The target is a TfoX/Sxy family protein from Pokkaliibacter, possibly a single domain of it: MALLPNLGPKSAALLAAIGITQAEQIAELGAVGVYHRLEQAGMKVSLNLLWAMAAGLQQRHWTALTASEKARLLMELEEWREWQRMSHAAADSGDT

The starting binder is a nanobody, numbered sequentially along its chain: QVQLVESGGGLVQAGGSLRLSCAASGFTTPPIFAAWYRQAPGKEREWVAAIDLITGDIKYADSVKGRFTISRDNAKNTVYLQMNSLKPEDTAVYYCYVANDETYWGQGTQVTVSA

Folding the sequences together gives this model.
Amino acid sequence: MALLPNLGPKSAALLAAIGITQAEQIAELGAVGVYHRLEQAGMKVSLNLLWAMAAGLQQRHWTALTASEKARLLMELEEWREWQRMSHAAADSGDT
Amino acid sequence: QVQLVESGGGLVQAGGSLRLSCAASGFTTPPIFAAWYRQAPGKEREWVAAIDLITGDIKYADSVKGRFTISRDNAKNTVYLQMNSLKPEDTAVYYCYVANDETYWGQGTQVTVSA
Repeated sequence: MALLPNLGPKSAALLAAIGITQAEQIAELGAVGVYHRLEQAGMKVSLNLLWAMAAGLQQRHWTALTASEKARLLMELEEWREWQRMSHAAADSGDT
Repeated sequence: QVQLVESGGGLVQAGGSLRLSCAASGFTTPPIFAAWYRQAPGKEREWVAAIDLITGDIKYADSVKGRFTISRDNAKNTVYLQMNSLKPEDTAVYYCYVANDETYWGQGTQVTVSA
């Protein structure tokens, strides 16, 4: 059985490698949060996986995501990436 | 190395038009998504328009709908923003945004619309 709609065995294996094996774990973190965790783990991931998770949480086929929805997801991802970079810069500069 | 080069900005009177270009180079994995964002002084960056380069889906922010048109030329690896009926409120630095498995920003081009 698929973990979510739009997720195949390859995607499920990547998620399992970071301890995500249940749909409610994806729902709790959000599609962007899970995608970012895959990035942080050094996994080679496609943006198609981000679309697949985001649409799957809504029981939609990933091809149904609109360009505006994708823009929102990518901006949220940029916020996670920027926060991570700023956290490293703050630690390096001695900020508390 | 991926580079995004924006052009076409400038100073224009209200009611006028500009066409922004975002020329992409250095991609080893083809882009799947492109967008334009803008940031006015003292404001947060806001989304303006997006195109899904795989499906062809196009969406606009409500504030520009009917006035702006995003398009692409895949042969030139270039994304455009045609901006018509410009208003002073459209004054901002406009940023090209392109994604494949990574995301990339242009350095921005200033658009200034005078009353």

Every structure here is computed, and every effect on binding is a prediction rather than a measurement.

We begin with N100W and D101I in the binder's CDR3, a pair the calculation strongly disfavors. N100 only grazes target L47, and D101 lies loosely against target Y35, V45, S46, L47 and R81. With two greasy side chains in place of these polar ones, no reliable binding pose emerges. We keep the starting sequence as the working design.

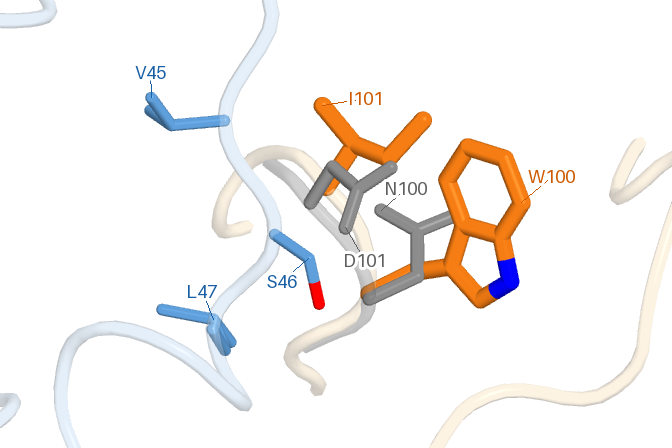
D101I and N100W are overlaid on the earlier pose near target V45, S46 and L47, with old side chains gray, new ones orange and target residues blue. Throughout, dashed lines are the polar contacts of just the one model drawn; the text counts only contacts that most of the models share.

The next step, F33D in CDR1, is also heavily disfavored. The phenylalanine ring rests on target A67, K70, A71 and L74, a mostly nonpolar patch. With aspartate the complex cannot be placed with confidence, probably because a small charged group cannot replace that packing.

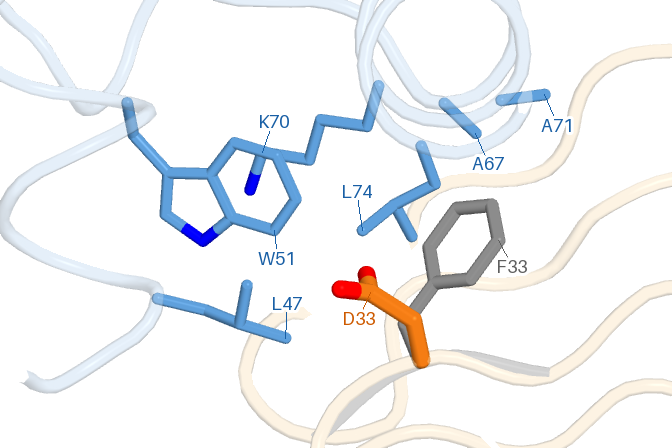
F33D is overlaid on the earlier pose beside target A67, K70, A71 and L74.

Now T103Y in CDR3, which the calculation disfavors. Threonine hydrogen-bonds to target E78 and R81. The tyrosine makes neither bond and leans on target L47, with the nanobody docked differently. Losing those polar anchors may be the cost.

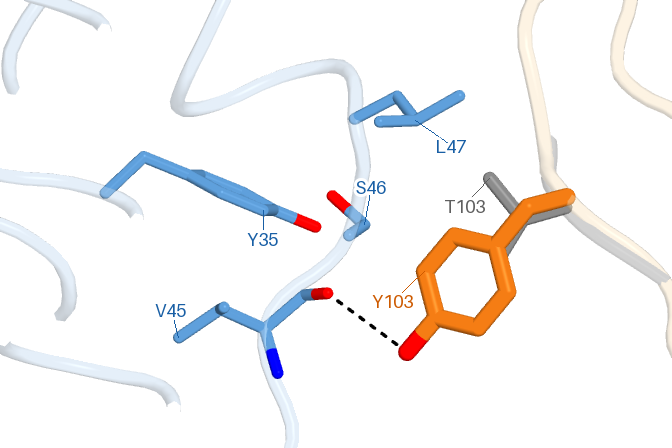
T103Y is shown near target Y35, V45, S46 and L47, with the old binder overlaid on the new pose.

D57E with D101E is disfavored by a wide margin. D57, in CDR2, sits against target A67 and hydrogen-bonds to its backbone, while D101 makes only light contact. Both mutations keep the charge and add one carbon, yet the pose becomes uncertain. Reach may matter at one or both sites.

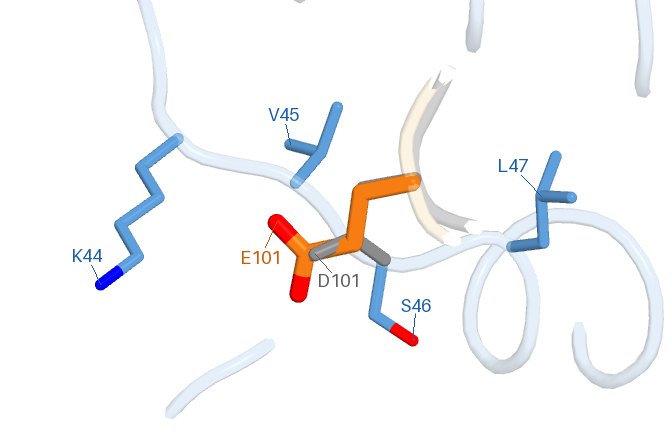
D101E is overlaid on the earlier pose beside target V45, S46 and L47.

Then come I32Q and A50W, and the calculation is firmly against them. I32, in CDR1, packs against target L47, and A50, in CDR2, against target A67. No dependable pose remains. Tryptophan may be too large for the alanine's place, though we cannot separate the two mutations.

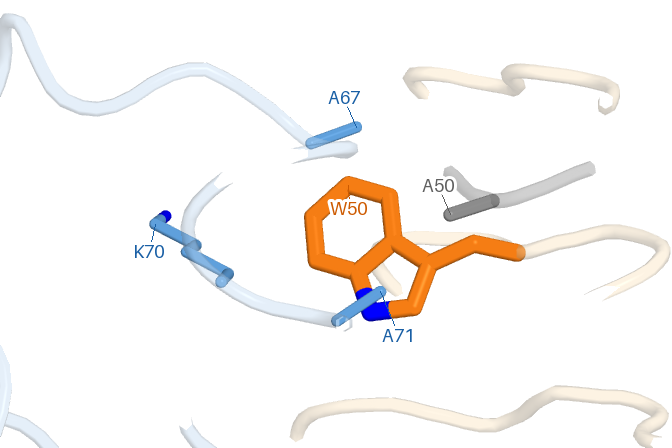
A50W is shown with target A67, K70 and A71.

A50M together with Y97I is strongly disfavored as well. Methionine lengthens the side chain facing target A67, and isoleucine removes a CDR3 ring that lies on target L74 and E78. Both are hydrophobic, but that is not enough to preserve a credible pose.

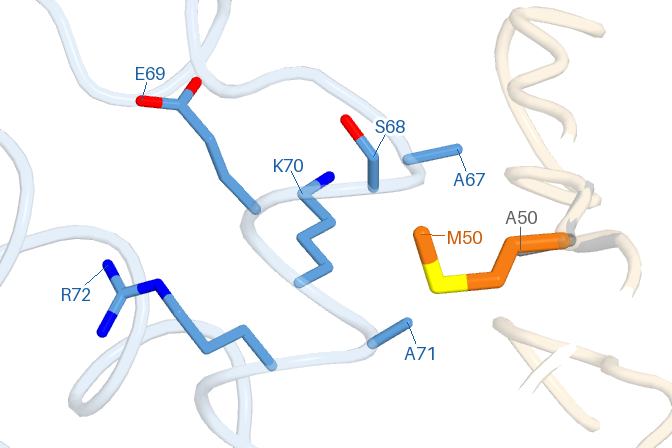
A50M is overlaid on the earlier pose beside target A67, S68, K70 and A71.

For A50E with N100W, the result is again sharply unfavorable. A charge replaces the methyl group touching target A67, and a bulky ring replaces the asparagine skimming target L47. The docking is unresolved, and either mutation could be responsible.

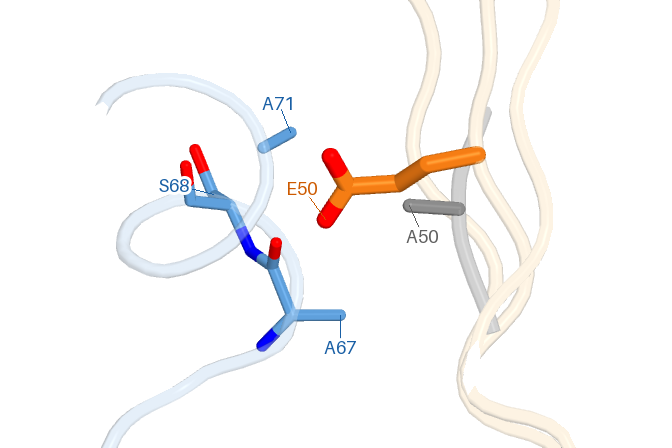
A50E is shown with target A67, S68 and A71.

The calculation strongly disfavors the following step, Y97R and A99M. Arginine gives up the ring on target L74 and E78, and methionine enlarges a CDR3 residue that just brushes target L47 and L74. In principle arginine could pair with E78, but there is no trustworthy pose to show it.

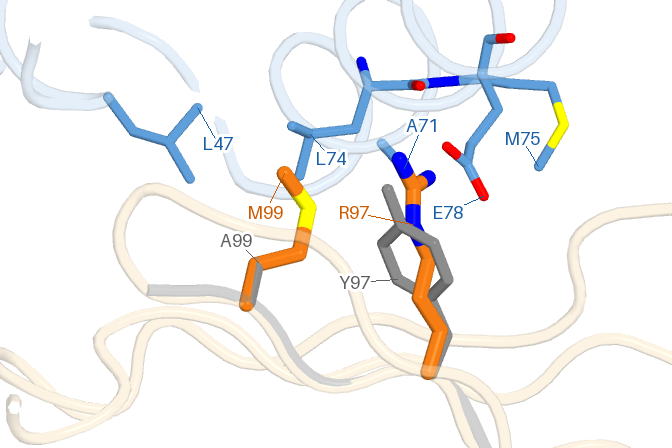
Y97R and A99M are overlaid on the earlier pose near target L47, L74 and E78.

Y97D with N100D is heavily disfavored too, and yields no settled pose. One new carboxylate replaces the tyrosine on target L74 and E78, the other the asparagine near target L47. Negative charge beside leucines and a glutamate is plausibly a poor match. The working design is still the one we began with.

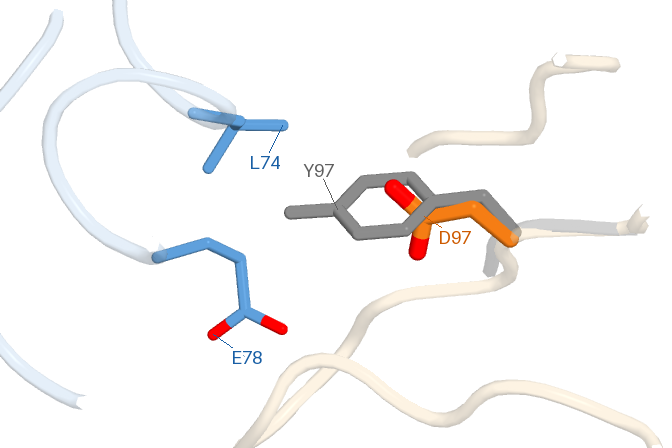
Y97D is overlaid on the earlier pose beside target L74 and E78.

Next we take I32Q with Y97T, and the calculation favors it. Position 32 trades packing on target L47 for a hydrogen bond to target W51. T97 loses the tyrosine's contacts with target L74 and E78 and makes no lasting ones of its own. Elsewhere, binder Y37 gains packing on target A71, binder W47 on target R72, and binder D101 forms a backbone-to-backbone hydrogen bond with target L47.

The nanobody may simply seat better, though neither mutation can claim the credit alone. Since I32Q is tolerated here, A50W becomes the likelier culprit in their earlier pairing. Both mutations enter the working design.

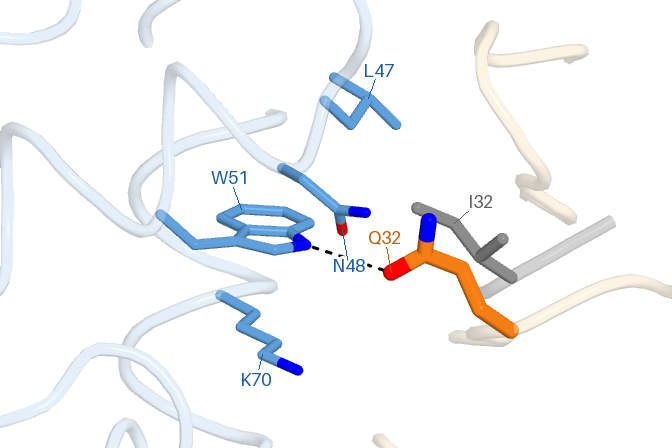
I32Q is shown with target L47, N48 and W51.

On that background, A50L and D101Y are strongly disfavored. A50 touches target A67, and D101 now rests on target S46 while bonding to the L47 backbone. With both enlarged, the pose is indeterminate, perhaps through crowding. We leave this pair behind.

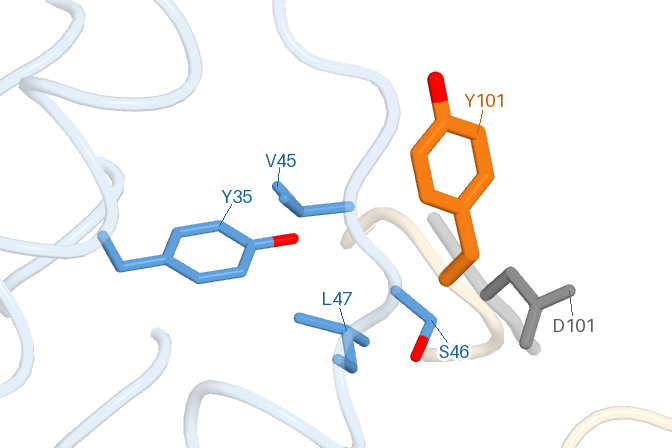
D101Y is overlaid on the earlier pose near target Y35, S46 and L47.

E102D with T103Y, both in CDR3, is favored by the calculation. E102 only skims target L47, whereas the shorter D102 forms a salt bridge with target R81. T103 contacts target L47 and L74 and hydrogen-bonds to R81. Y103 gives up that bond but spreads across target L47, L74, L77, E78 and R81, hydrogen-bonding to both the side chain and backbone of E78.

Remember that T103Y alone was disfavored in the starting sequence. Its value seems to depend on its surroundings, whether D102, the mutations at 32 and 97, or both. The working design takes up this pair.

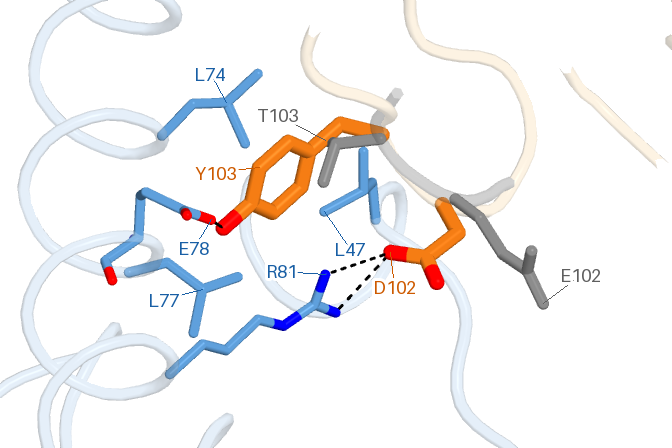
T103Y and E102D are shown with target L47, L74, L77, E78 and R81.

Moving to CDR2, the single mutation D52Q is very much disfavored. D52 forms a salt bridge with target K70. Glutamine is neutral and longer, and with it no convincing pose is found, which suggests that this charge pair anchors the loop. D52 stays.

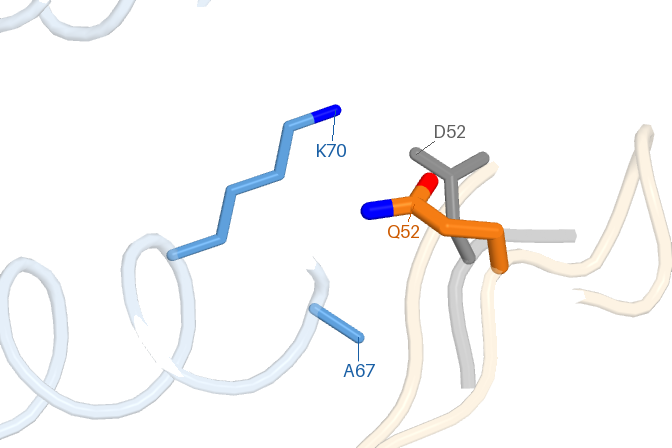
D52Q is overlaid on the earlier pose beside target A67 and K70.

The calculation comes down hard against A99Y with Y103F. Y99 packs on target L47, which alanine hardly reached. But F103, lacking the hydroxyl, keeps only target L47 and L74, losing L77, R81 and all contact with E78. Binder D101 also loses its hold on target S46 and L47, and binder E44 comes near the like-charged target E79. The missing hydroxyl, the added bulk at 99, or both may unseat CDR3.

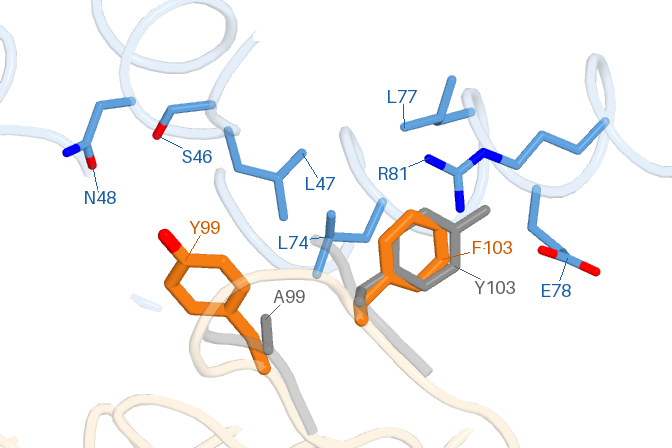
Y103F and A99Y are shown with target S46, L47, L74, E78 and R81.

D101N and D102H make another strongly disfavored step, with no reliable pose. Two negative charges go, one from the residue lying on target S46 and L47, the other from the salt bridge to target R81. Histidine is an unlikely partner for arginine, though D101N may contribute too.

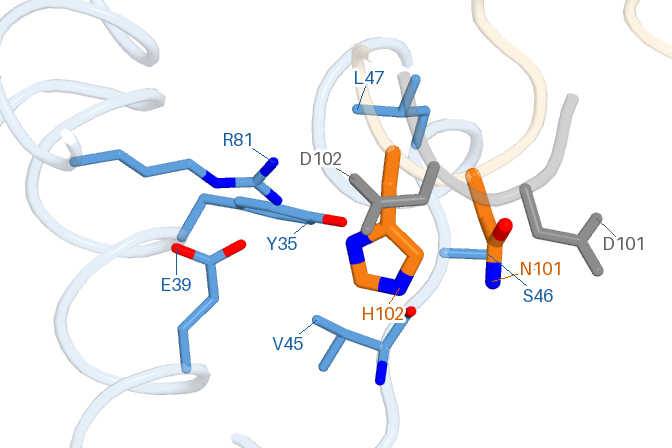
D101N and D102H are overlaid on the earlier pose near target S46, L47 and R81.

With F33T and D57N, the calculation is again deeply unfavorable and the docking uncertain. Threonine is too small to cover target A67, K70, A71 and L74 as the ring does, while asparagine neutralizes the group bonded to the A67 backbone. The result fits the need for a large side chain that F33D suggested.

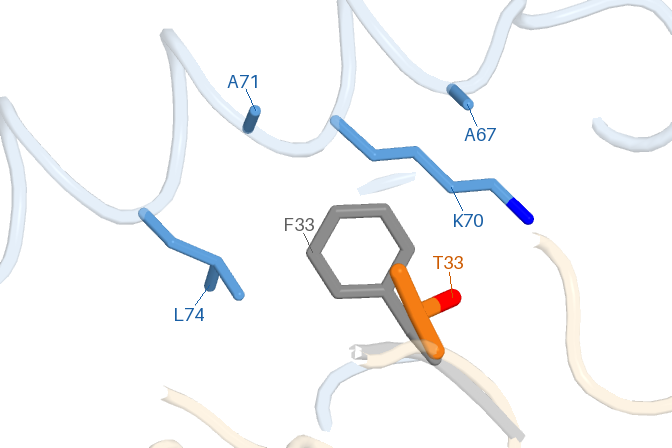
F33T is overlaid on the earlier pose beside target A67, K70, A71 and L74.

Now Q32I, a reversion, comes with A50G, and the pair is strongly disfavored. Q32 hydrogen-bonds to target N48 and W51, which isoleucine's side chain cannot do. The nanobody shifts to another pose, with I32 on target K70, A71 and L74, and G50 away from A67 and faintly touching target M75. Both original contacts may help keep the binder in register.

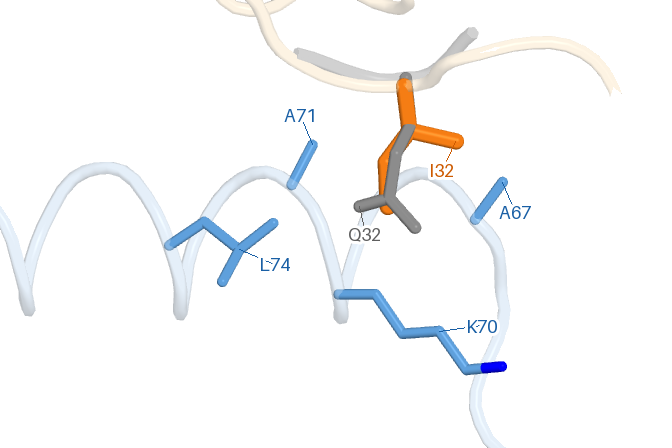
Q32I is shown near target K70, A71 and L74, with the old binder overlaid on the new pose.

I51V with N100P is disfavored by a large margin and gives no clear pose. Binder I51, in CDR2, scarcely meets target A67, and N100 scarcely meets target L47, so contacts do not explain this. Proline might distort the CDR3 backbone. The working design is unchanged.

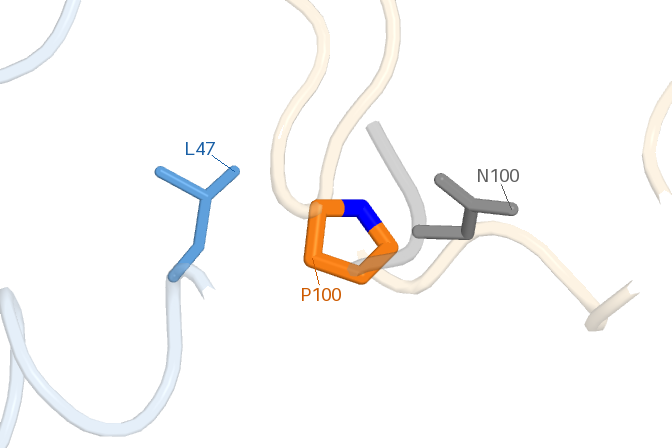
N100P is overlaid on the earlier pose beside target L47.

Then T97L, on its own, is favored by the calculation. Threonine only grazes target L74, while leucine packs against it. Binder R45 loses a salt bridge with target E82, and binder E44 approaches the like-charged target E79, but the nonpolar contact apparently outweighs both. We carry L97 forward.

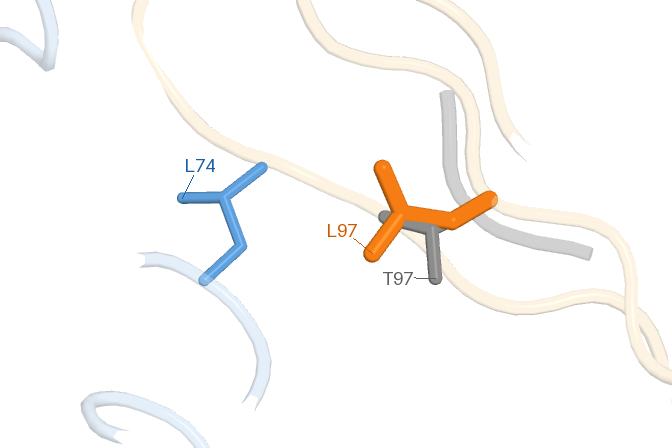
T97L is shown with target L74.

That gives the best design overall, carrying I32Q, Y97L, E102D and T103Y. The calculation favors it greatly over the start, and its interface is predicted with confidence: QVQLVESGGGLVQAGGSLRLSCAASGFTTPPQFAAWYRQAPGKEREWVAAIDLITGDIKYADSVKGRFTISRDNAKNTVYLQMNSLKPEDTAVYYCLVANDDYYWGQGTQVTVSA

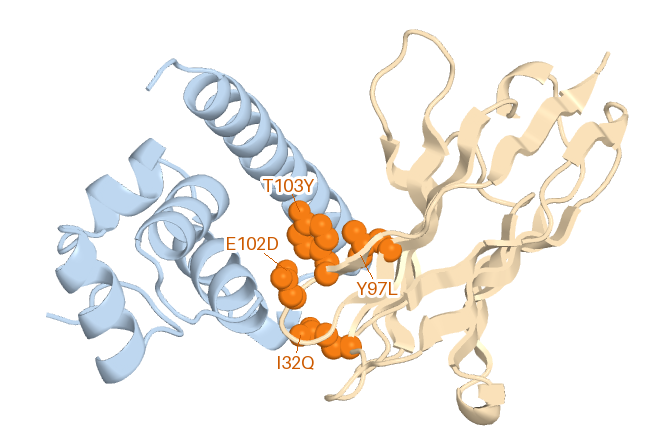
The whole final complex is shown with the target pale blue, the binder pale orange and side chains that differ from the start as orange spheres.

So what does this target want? The predictions favor nonpolar cover for its helical face from A67 to M75. On the binder, that means a ring at 33 and leucine at 97, backed by the framework aromatics Y37, W47 and W105. Around this they favor well-placed polar groups: binder D52 against target K70, D102 against target R81, D57 at the target's A67 backbone, and Q32 toward target N48 and W51. Tyrosine at 103 adds both packing and hydrogen bonds to target E78, though it is favored only in the company of other mutations.

The predictions argue against a small polar residue at 33 and against neutralizing D52. They also lean toward keeping binder A50, A99, N100 and D101, and away from charge at 97, with the caution that those mutations all came in pairs. Even positions that hardly touch the target may have little freedom to change.